Target, the plasmid-encoded fimbriae regulation protein of Enterobacterales: MMLNRKDADYYLGKEIMLARIRRGALIPAKVNEEHFWLLIGISSIHSEKIIQALRDYLVFGVSRKDVCERYEVNNGYFSTSLNRLSRISQAAAQMVVYYS

Starting binder, a 126-residue nanobody (VHH): QVQLQESGGGLVQAGGSLRLSCAASGRLPINYVLGWYRQAPGKEREFVATILGDSLTYYADSVKGRFTISRDNAKNTVYLQMNSLKPEDTAVYYCAAARYTPLLLLSPDASDFDYWGQGTQVTVSS

Co-folded model of the target and the binder:
Amino acid sequence: MMLNRKDADYYLGKEIMLARIRRGALIPAKVNEEHFWLLIGISSIHSEKIIQALRDYLVFGVSRKDVCERYEVNNGYFSTSLNRLSRISQAAAQMVVYYS
Amino acid sequence: QVQLQESGGGLVQAGGSLRLSCAASGRLPINYVLGWYRQAPGKEREFVATILGDSLTYYADSVKGRFTISRDNAKNTVYLQMNSLKPEDTAVYYCAAARYTPLLLLSPDASDFDYWGQGTQVTVSS
Repeated sequence: MMLNRKDADYYLGKEIMLARIRRGALIPAKVNEEHFWLLIGISSIHSEKIIQALRDYLVFGVSRKDVCERYEVNNGYFSTSLNRLSRISQAAAQMVVYYS
Repeated sequence: QVQLQESGGGLVQAGGSLRLSCAASGRLPINYVLGWYRQAPGKEREFVATILGDSLTYYADSVKGRFTISRDNAKNTVYLQMNSLKPEDTAVYYCAAARYTPLLLLSPDASDFDYWGQGTQVTVSS
């Protein structure tokens, strides 16, 4: 059974996304809540407002605009915090081989 | 500085239910772990349940499936719904709180909690 080009493009796109996640990429709406809290726990992010904004964005898929408005978080601060958490996630992903 | 006060304890027959409440004197941020411990006479203090934020929960094996921890952020209150009570659940139940760390989530230990209530007695008769 041959896949048409649309099906092949879909499976390639899925494989690329899975490879990014394995390297520690944080995809909005696709981060497990327990995983989110573990990342927060090894970070130095302590502000409740930014933690709530990041959780709604990463775990529940609320838009960047809406979380920044909802929690009164500056967009630049949100971007800096998200990048920090993403770098932590990437470092954690590199440690998997030492626990598997 | 947070003060915790338990209520809802009492005497209940085996198989019965009770709901414990723990009221906090001030707002508890989402990044605090709230929990319940219990201590029977002559025994060590025992972990019962924790909640982080408003939804991430953990339970001791001895209570899993029978007890439910929950949180009402508007009332700054944590609850422990206890169903299918057994005589071995008889104890003083304590509410506790601490700022979240990964150890509190994955391996809660009583020494990690900074704030404690005075306790409420639960007695389950056979």

The site is largely helical. Target W37, L38, I40, G41, I42 and I51 offer a nonpolar surface, accompanied by acidic E33, E34 and E48, polar Q52, basic R55 and the loop residue H46. Numbering runs sequentially along each chain and follows no antibody scheme. All structures and binding outcomes here are computed predictions, not measurements.

Each mutant is made from and compared with the baseline, the best design so far. Its changes are discarded unless stated otherwise.

## Mutant 1: L56K and Y100L

Predicted binding is weaker with L56K and Y100L. In the baseline, L56 of CDR2 rests on target E34 and W37, while Y100 of CDR3 covers target W37 and G41 and hydrogen-bonds to the W37 backbone. The mutant cannot be placed reliably, and neither change can be singled out.

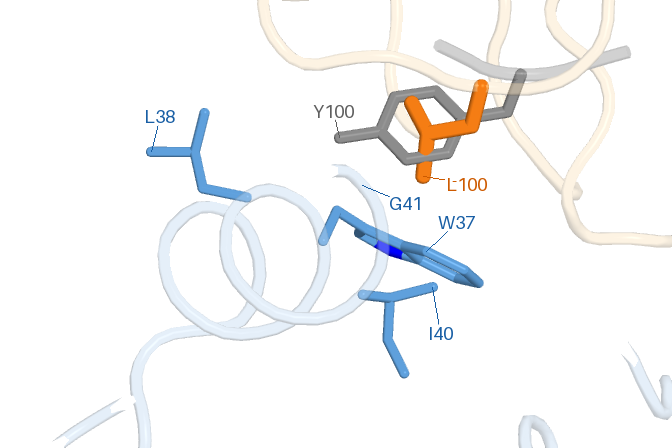
Y100L beside target W37, L38, I40 and G41, with the old side chain gray, the new one orange and target residues blue. Here and below, any dashes link polar atoms that lie close in one sampled model; the text counts only contacts that most of the models share.

## Mutant 2: S55Y and L56R

The S55Y and L56R pair ranks lower. It replaces a serine hydrogen-bonded to target E33 and a leucine lying against target W37. No dependable binding mode emerges, so a poor fit of the larger side chains is only an inference.

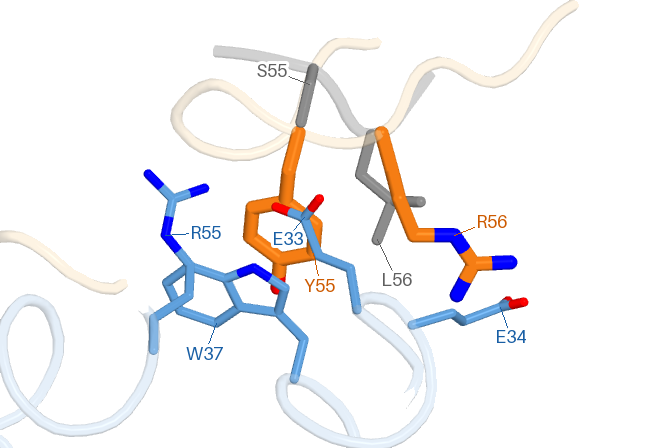
S55Y and L56R, overlaid on the baseline pose, near target E33, E34, W37 and R55.

## Mutant 3: R27Y and L106I

R27Y with L106I leaves predicted binding about the same. In CDR1, tyrosine trades a salt bridge to target E48 for a hydrogen bond and packing, which may compensate. In CDR3, isoleucine does not maintain leucine's contact with target L38.

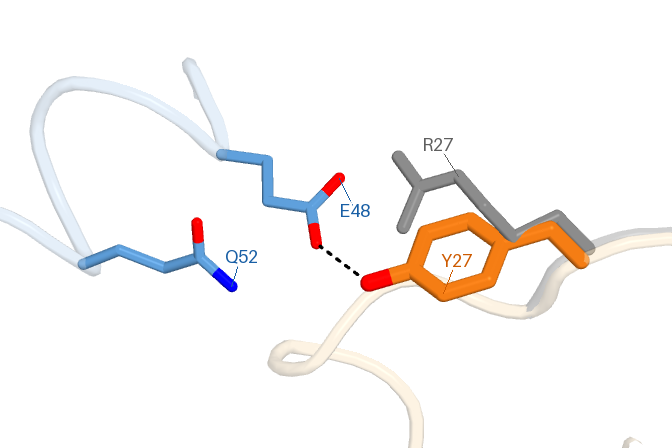
R27Y beside target E48 and Q52.

## Mutant 4: S55R

S55R ranks about level with the baseline. The hydrogen bond to target E33 becomes a salt bridge, and the arginine reaches target F60. It also approaches the target's own R55, where repulsion may cancel those gains.

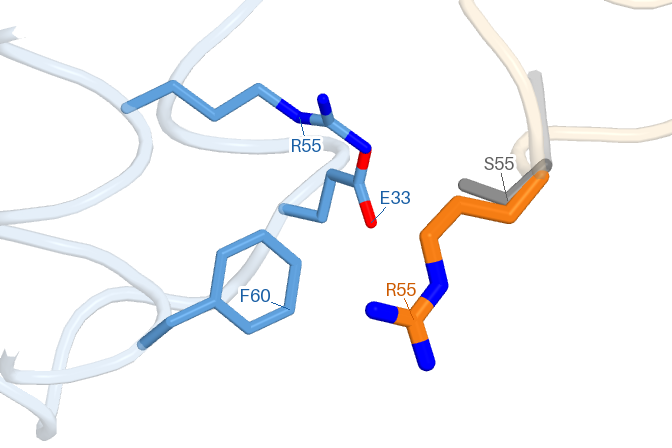
S55R among target E33, R55 and F60.

## Mutant 5: L56T

L56T is predicted to weaken binding. Threonine is shorter and more polar than leucine and plausibly covers target W37 less well, although the mutant's placement is too uncertain to show this.

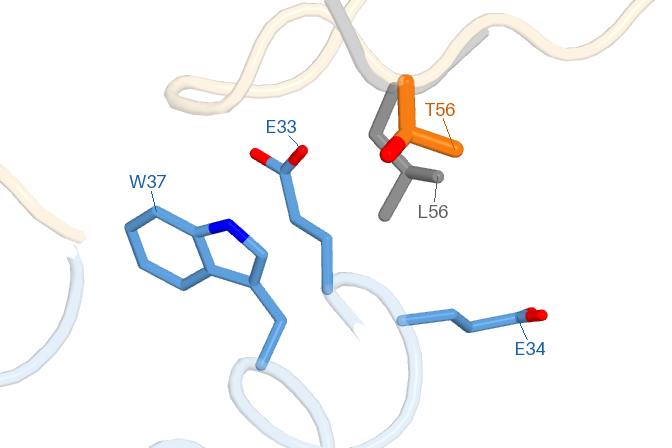
L56T, overlaid on the baseline pose, near target E33, E34 and W37.

## Mutant 6: P29N

Predicted affinity falls with P29N. Proline lies against target E48, and its ring restricts the backbone. Asparagine may loosen CDR1, but there is no trustworthy model of its contacts.

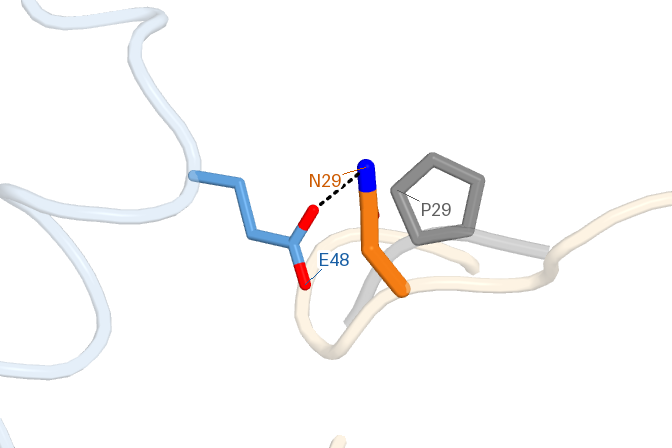
P29N beside target E48.

## Mutant 7: I30F

I30F is predicted to strengthen binding. Phenylalanine keeps isoleucine's contacts with target W37, E48, Q52 and R55, including the backbone hydrogen bond to E48, and also reaches target I51. The larger ring probably fills this space more completely. Elsewhere, binder L105 meets target L38, while binder P29 leaves target E48. This mutant becomes the baseline.

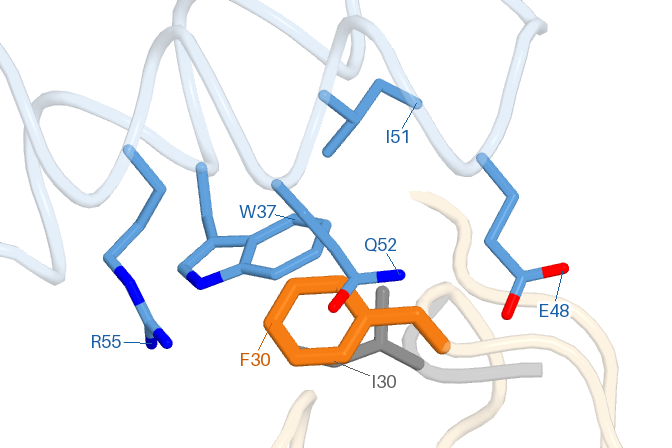
I30F among target W37, E48, I51, Q52 and R55.

## Mutant 8: L52I and P102I

With L52I and P102I, predicted affinity rises. Binder residue 52 stays against target W37, while residue 102 now touches target L38 as well as G41. Glycine leaves room for a neighbouring side chain, so added nonpolar coverage is a plausible cause, though neither change is isolated. Binder N31 also shifts from target W37 to E48 and the H46 backbone. Both changes are carried forward.

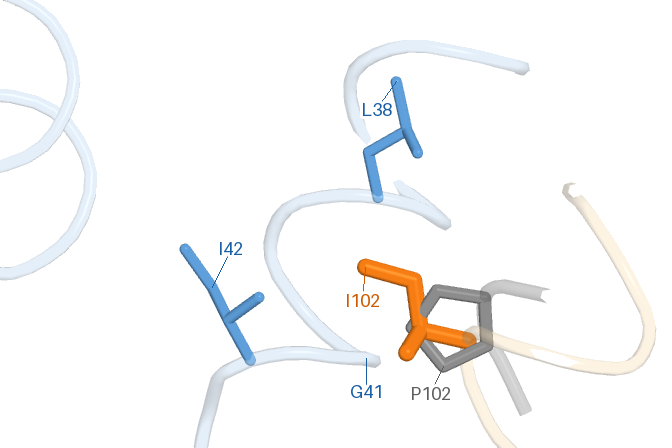
P102I beside target L38, G41 and I42.

## Mutant 9: N31D and L105T

Combining N31D and L105T weakens predicted binding. Asparagine hydrogen-bonds to the target H46 backbone, whereas aspartate, which lacks a side-chain donor and may be repelled by target E48, only grazes the site. Threonine gives up leucine's packing against target W37 and L38. Either loss could matter.

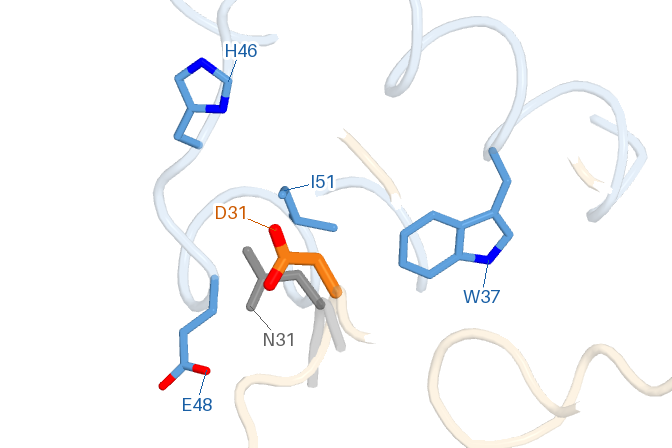
N31D near target W37, H46, E48 and I51.

## Mutant 10: I52L and S55R

Predicted affinity is essentially unchanged by I52L with S55R. Either isomer at binder position 52 touches target W37. Arginine exchanges serine's hydrogen bond for packing against target E33 and F60, again close to the positive charge of target R55.

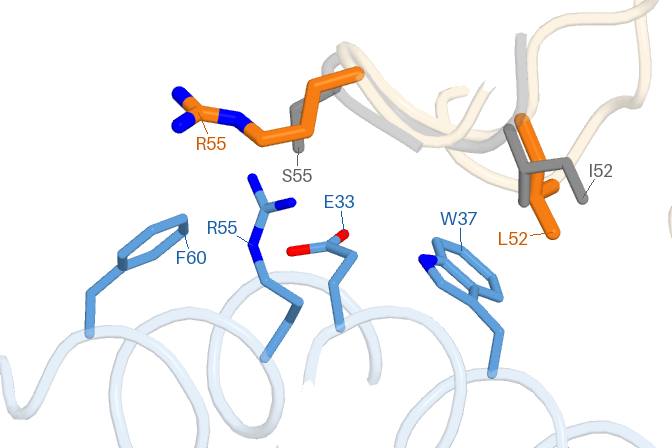
I52L and S55R with target E33, W37, R55 and F60.

## Mutant 11: N31F and L105F

The mutant carrying N31F and L105F ranks lower. Both rings find contacts, F31 with target E48 and I51, and F105 with target E34, W37 and L38. The hydrogen bond to target H46 disappears, however, and extra bulk apparently does not make up for it.

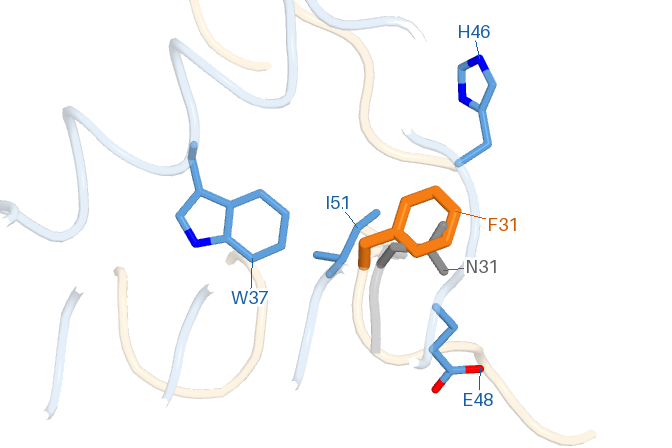
N31F near target W37, H46, E48 and I51.

## Mutant 12: L106V and D109G

Predicted binding is stronger with L106V and D109G. Valine only brushes target L38, where leucine packs against it, and binder residue 109 has no persistent target contact in either form. The contacts do not explain the gain. Both CDR3 changes enter the baseline.

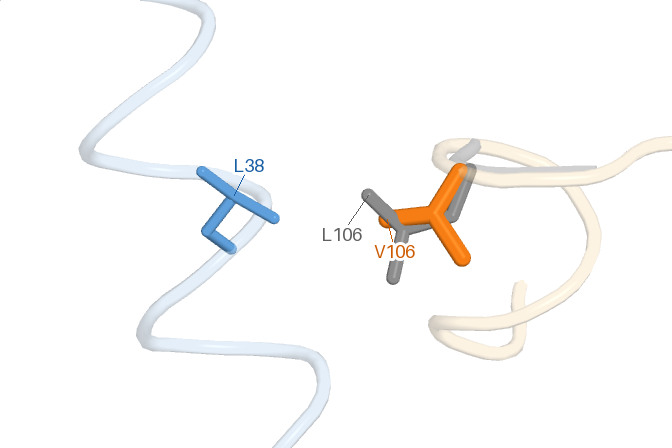
L106V beside target L38.

## Mutant 13: F30M

F30M lowers predicted affinity. The backbone hydrogen bond to target E48 and the contact with Q52 survive, but packing against target W37, E48, I51 and R55 is lost. A flexible chain seems a poor substitute for the broad ring.

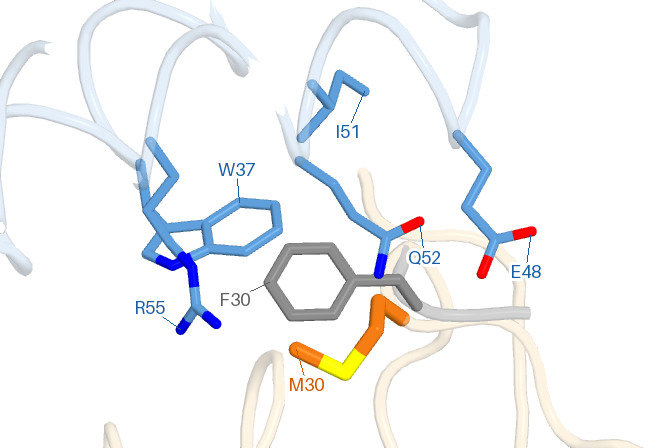
F30M among target W37, E48, I51, Q52 and R55.

## Mutant 14: F30I

F30I, a return to the starting residue, ranks lower. Like methionine, isoleucine here retains only the backbone bond to target E48 and packing against Q52. Phenylalanine thus outranks it in two backgrounds, supporting a role for the ring's size and shape.

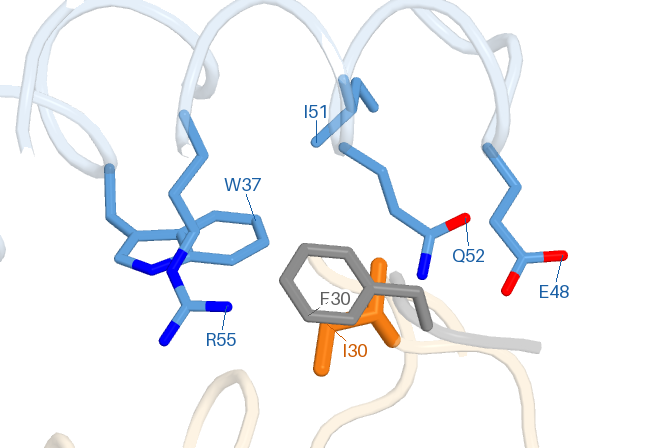
F30I among target W37, E48, I51, Q52 and R55.

## Mutant 15: N31I and Y58F

Predicted affinity falls sharply with N31I and Y58F. Both new side chains touch the target, but I31 cannot hydrogen-bond to target H46, nor F58 to target E34. Binder Y100 also loses its bond to the target W37 backbone. These polar losses together probably outweigh new packing, including that of binder L104 against target G41 and I42.

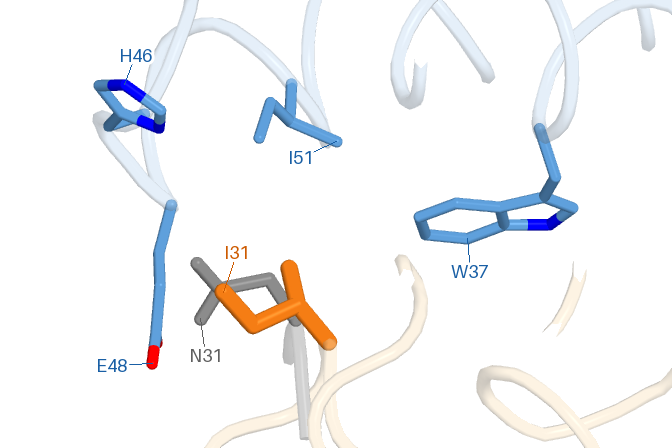
N31I near target W37, H46, E48 and I51.

## Mutant 16: R27Y and I52L

Together, R27Y and I52L are predicted to weaken binding. The salt bridge to target E48 again gives way to a hydrogen bond and packing, and leucine still meets target W37, but binder F30 loses target I51. Each change appears earlier in a neutral pair, so the cost may depend on the combination or the background.

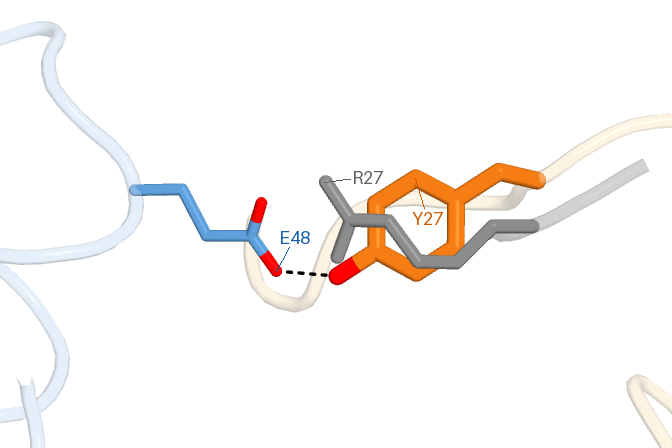
R27Y beside target E48.

## Mutant 17: Y100F

Y100F gives weaker predicted binding. The ring still covers target W37, I40 and G41, but the hydrogen bond to the W37 backbone is gone, and binder I102 slips off target L38. Since only a hydroxyl is removed, that bond is the likely reason tyrosine is preferred.

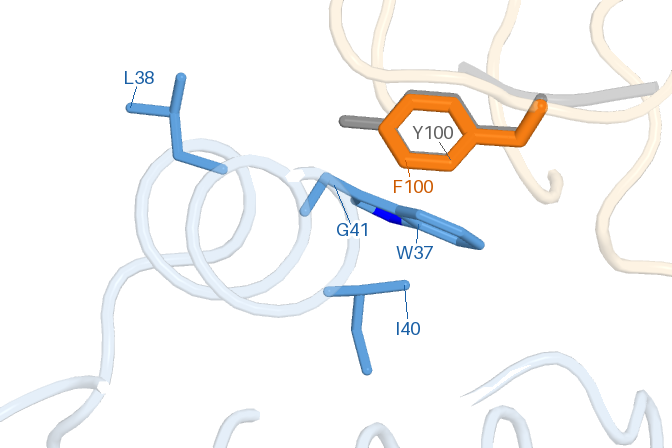
Y100F beside target W37, L38, I40 and G41.

## Mutant 18: S55T and L56F

S55T with L56F ranks lower. Threonine preserves the hydrogen bond to target E33, and phenylalanine touches the same residues as leucine. Binder Y58, however, loses its bond to target E34, perhaps through crowding in CDR2.

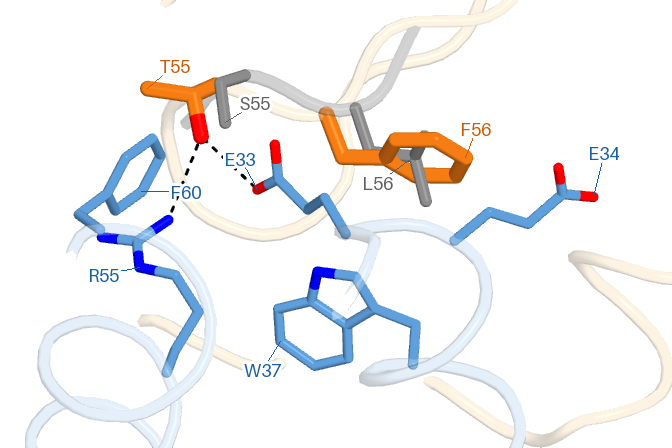
S55T and L56F near target E33, E34, W37, R55 and F60.

## Mutant 19: S55D and Y100L

Predicted binding is far weaker with S55D and Y100L. The complex is too uncertain for its contacts to be read. In the baseline geometry, aspartate would face the like charge of target E33, and leucine could not form tyrosine's bond to the target W37 backbone. Both may contribute.

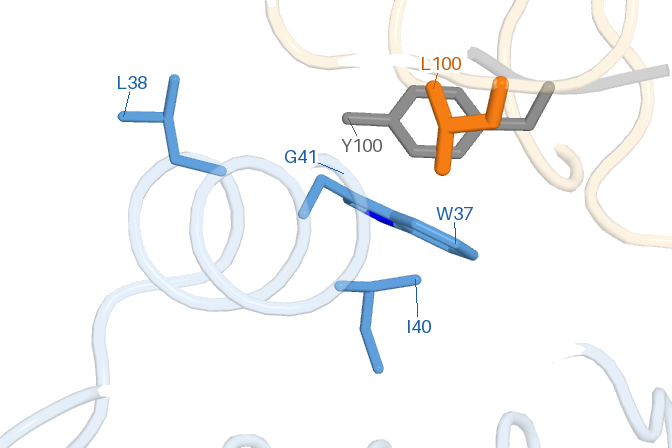
Y100L beside target W37, L38, I40 and G41.

## The resulting design

Mutant 12 is the best overall, carrying I30F, L52I, P102I, L106V and D109G. It ranks far higher than the start, and its interface is predicted with moderate confidence.

Its sequence: QVQLQESGGGLVQAGGSLRLSCAASGRLPFNYVLGWYRQAPGKEREFVATIIGDSLTYYADSVKGRFTISRDNAKNTVYLQMNSLKPEDTAVYYCAAARYTILLLVSPGASDFDYWGQGTQVTVSS

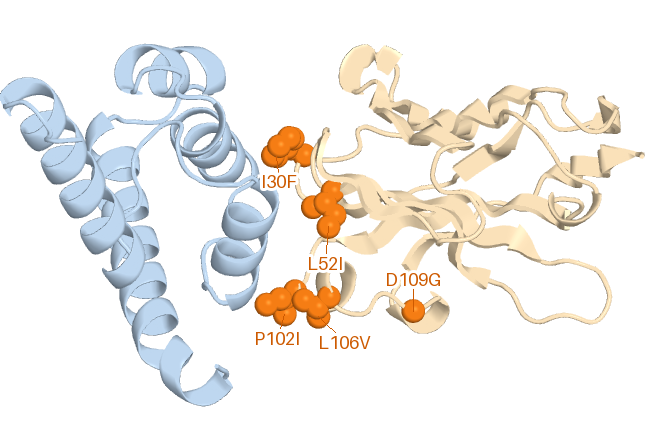
The final complex, with the target pale blue, the binder pale orange and side chains that differ from the start as orange spheres.

## What the target favors

The predictions favor nonpolar coverage of target W37, L38 and G41, supported by specific hydrogen bonds. Single changes give the clearest preferences in the binder: phenylalanine at 30, spanning target W37 and I51; tyrosine at 100, with its hydroxyl on the target W37 backbone; leucine over threonine at 56; and proline over asparagine at 29.

Paired changes suggest, less firmly, keeping binder N31 and Y58 as hydrogen-bond partners for target H46 and E34, and aliphatic side chains at 52, 102 and 105. Binder R27 and S55 suit target E48 and E33, though both tolerate some replacement. Binder V106 and G109 are favored together without a clear structural reason.

The predictions argue against shrinking binder residue 30, removing hydrogen-bonding groups at 31, 58 or 100, and putting polar or charged side chains at 56. Aspartate near the target's glutamates and added aromatic bulk at 31, 55, 56 or 105 also appear only in lower-ranked pairs.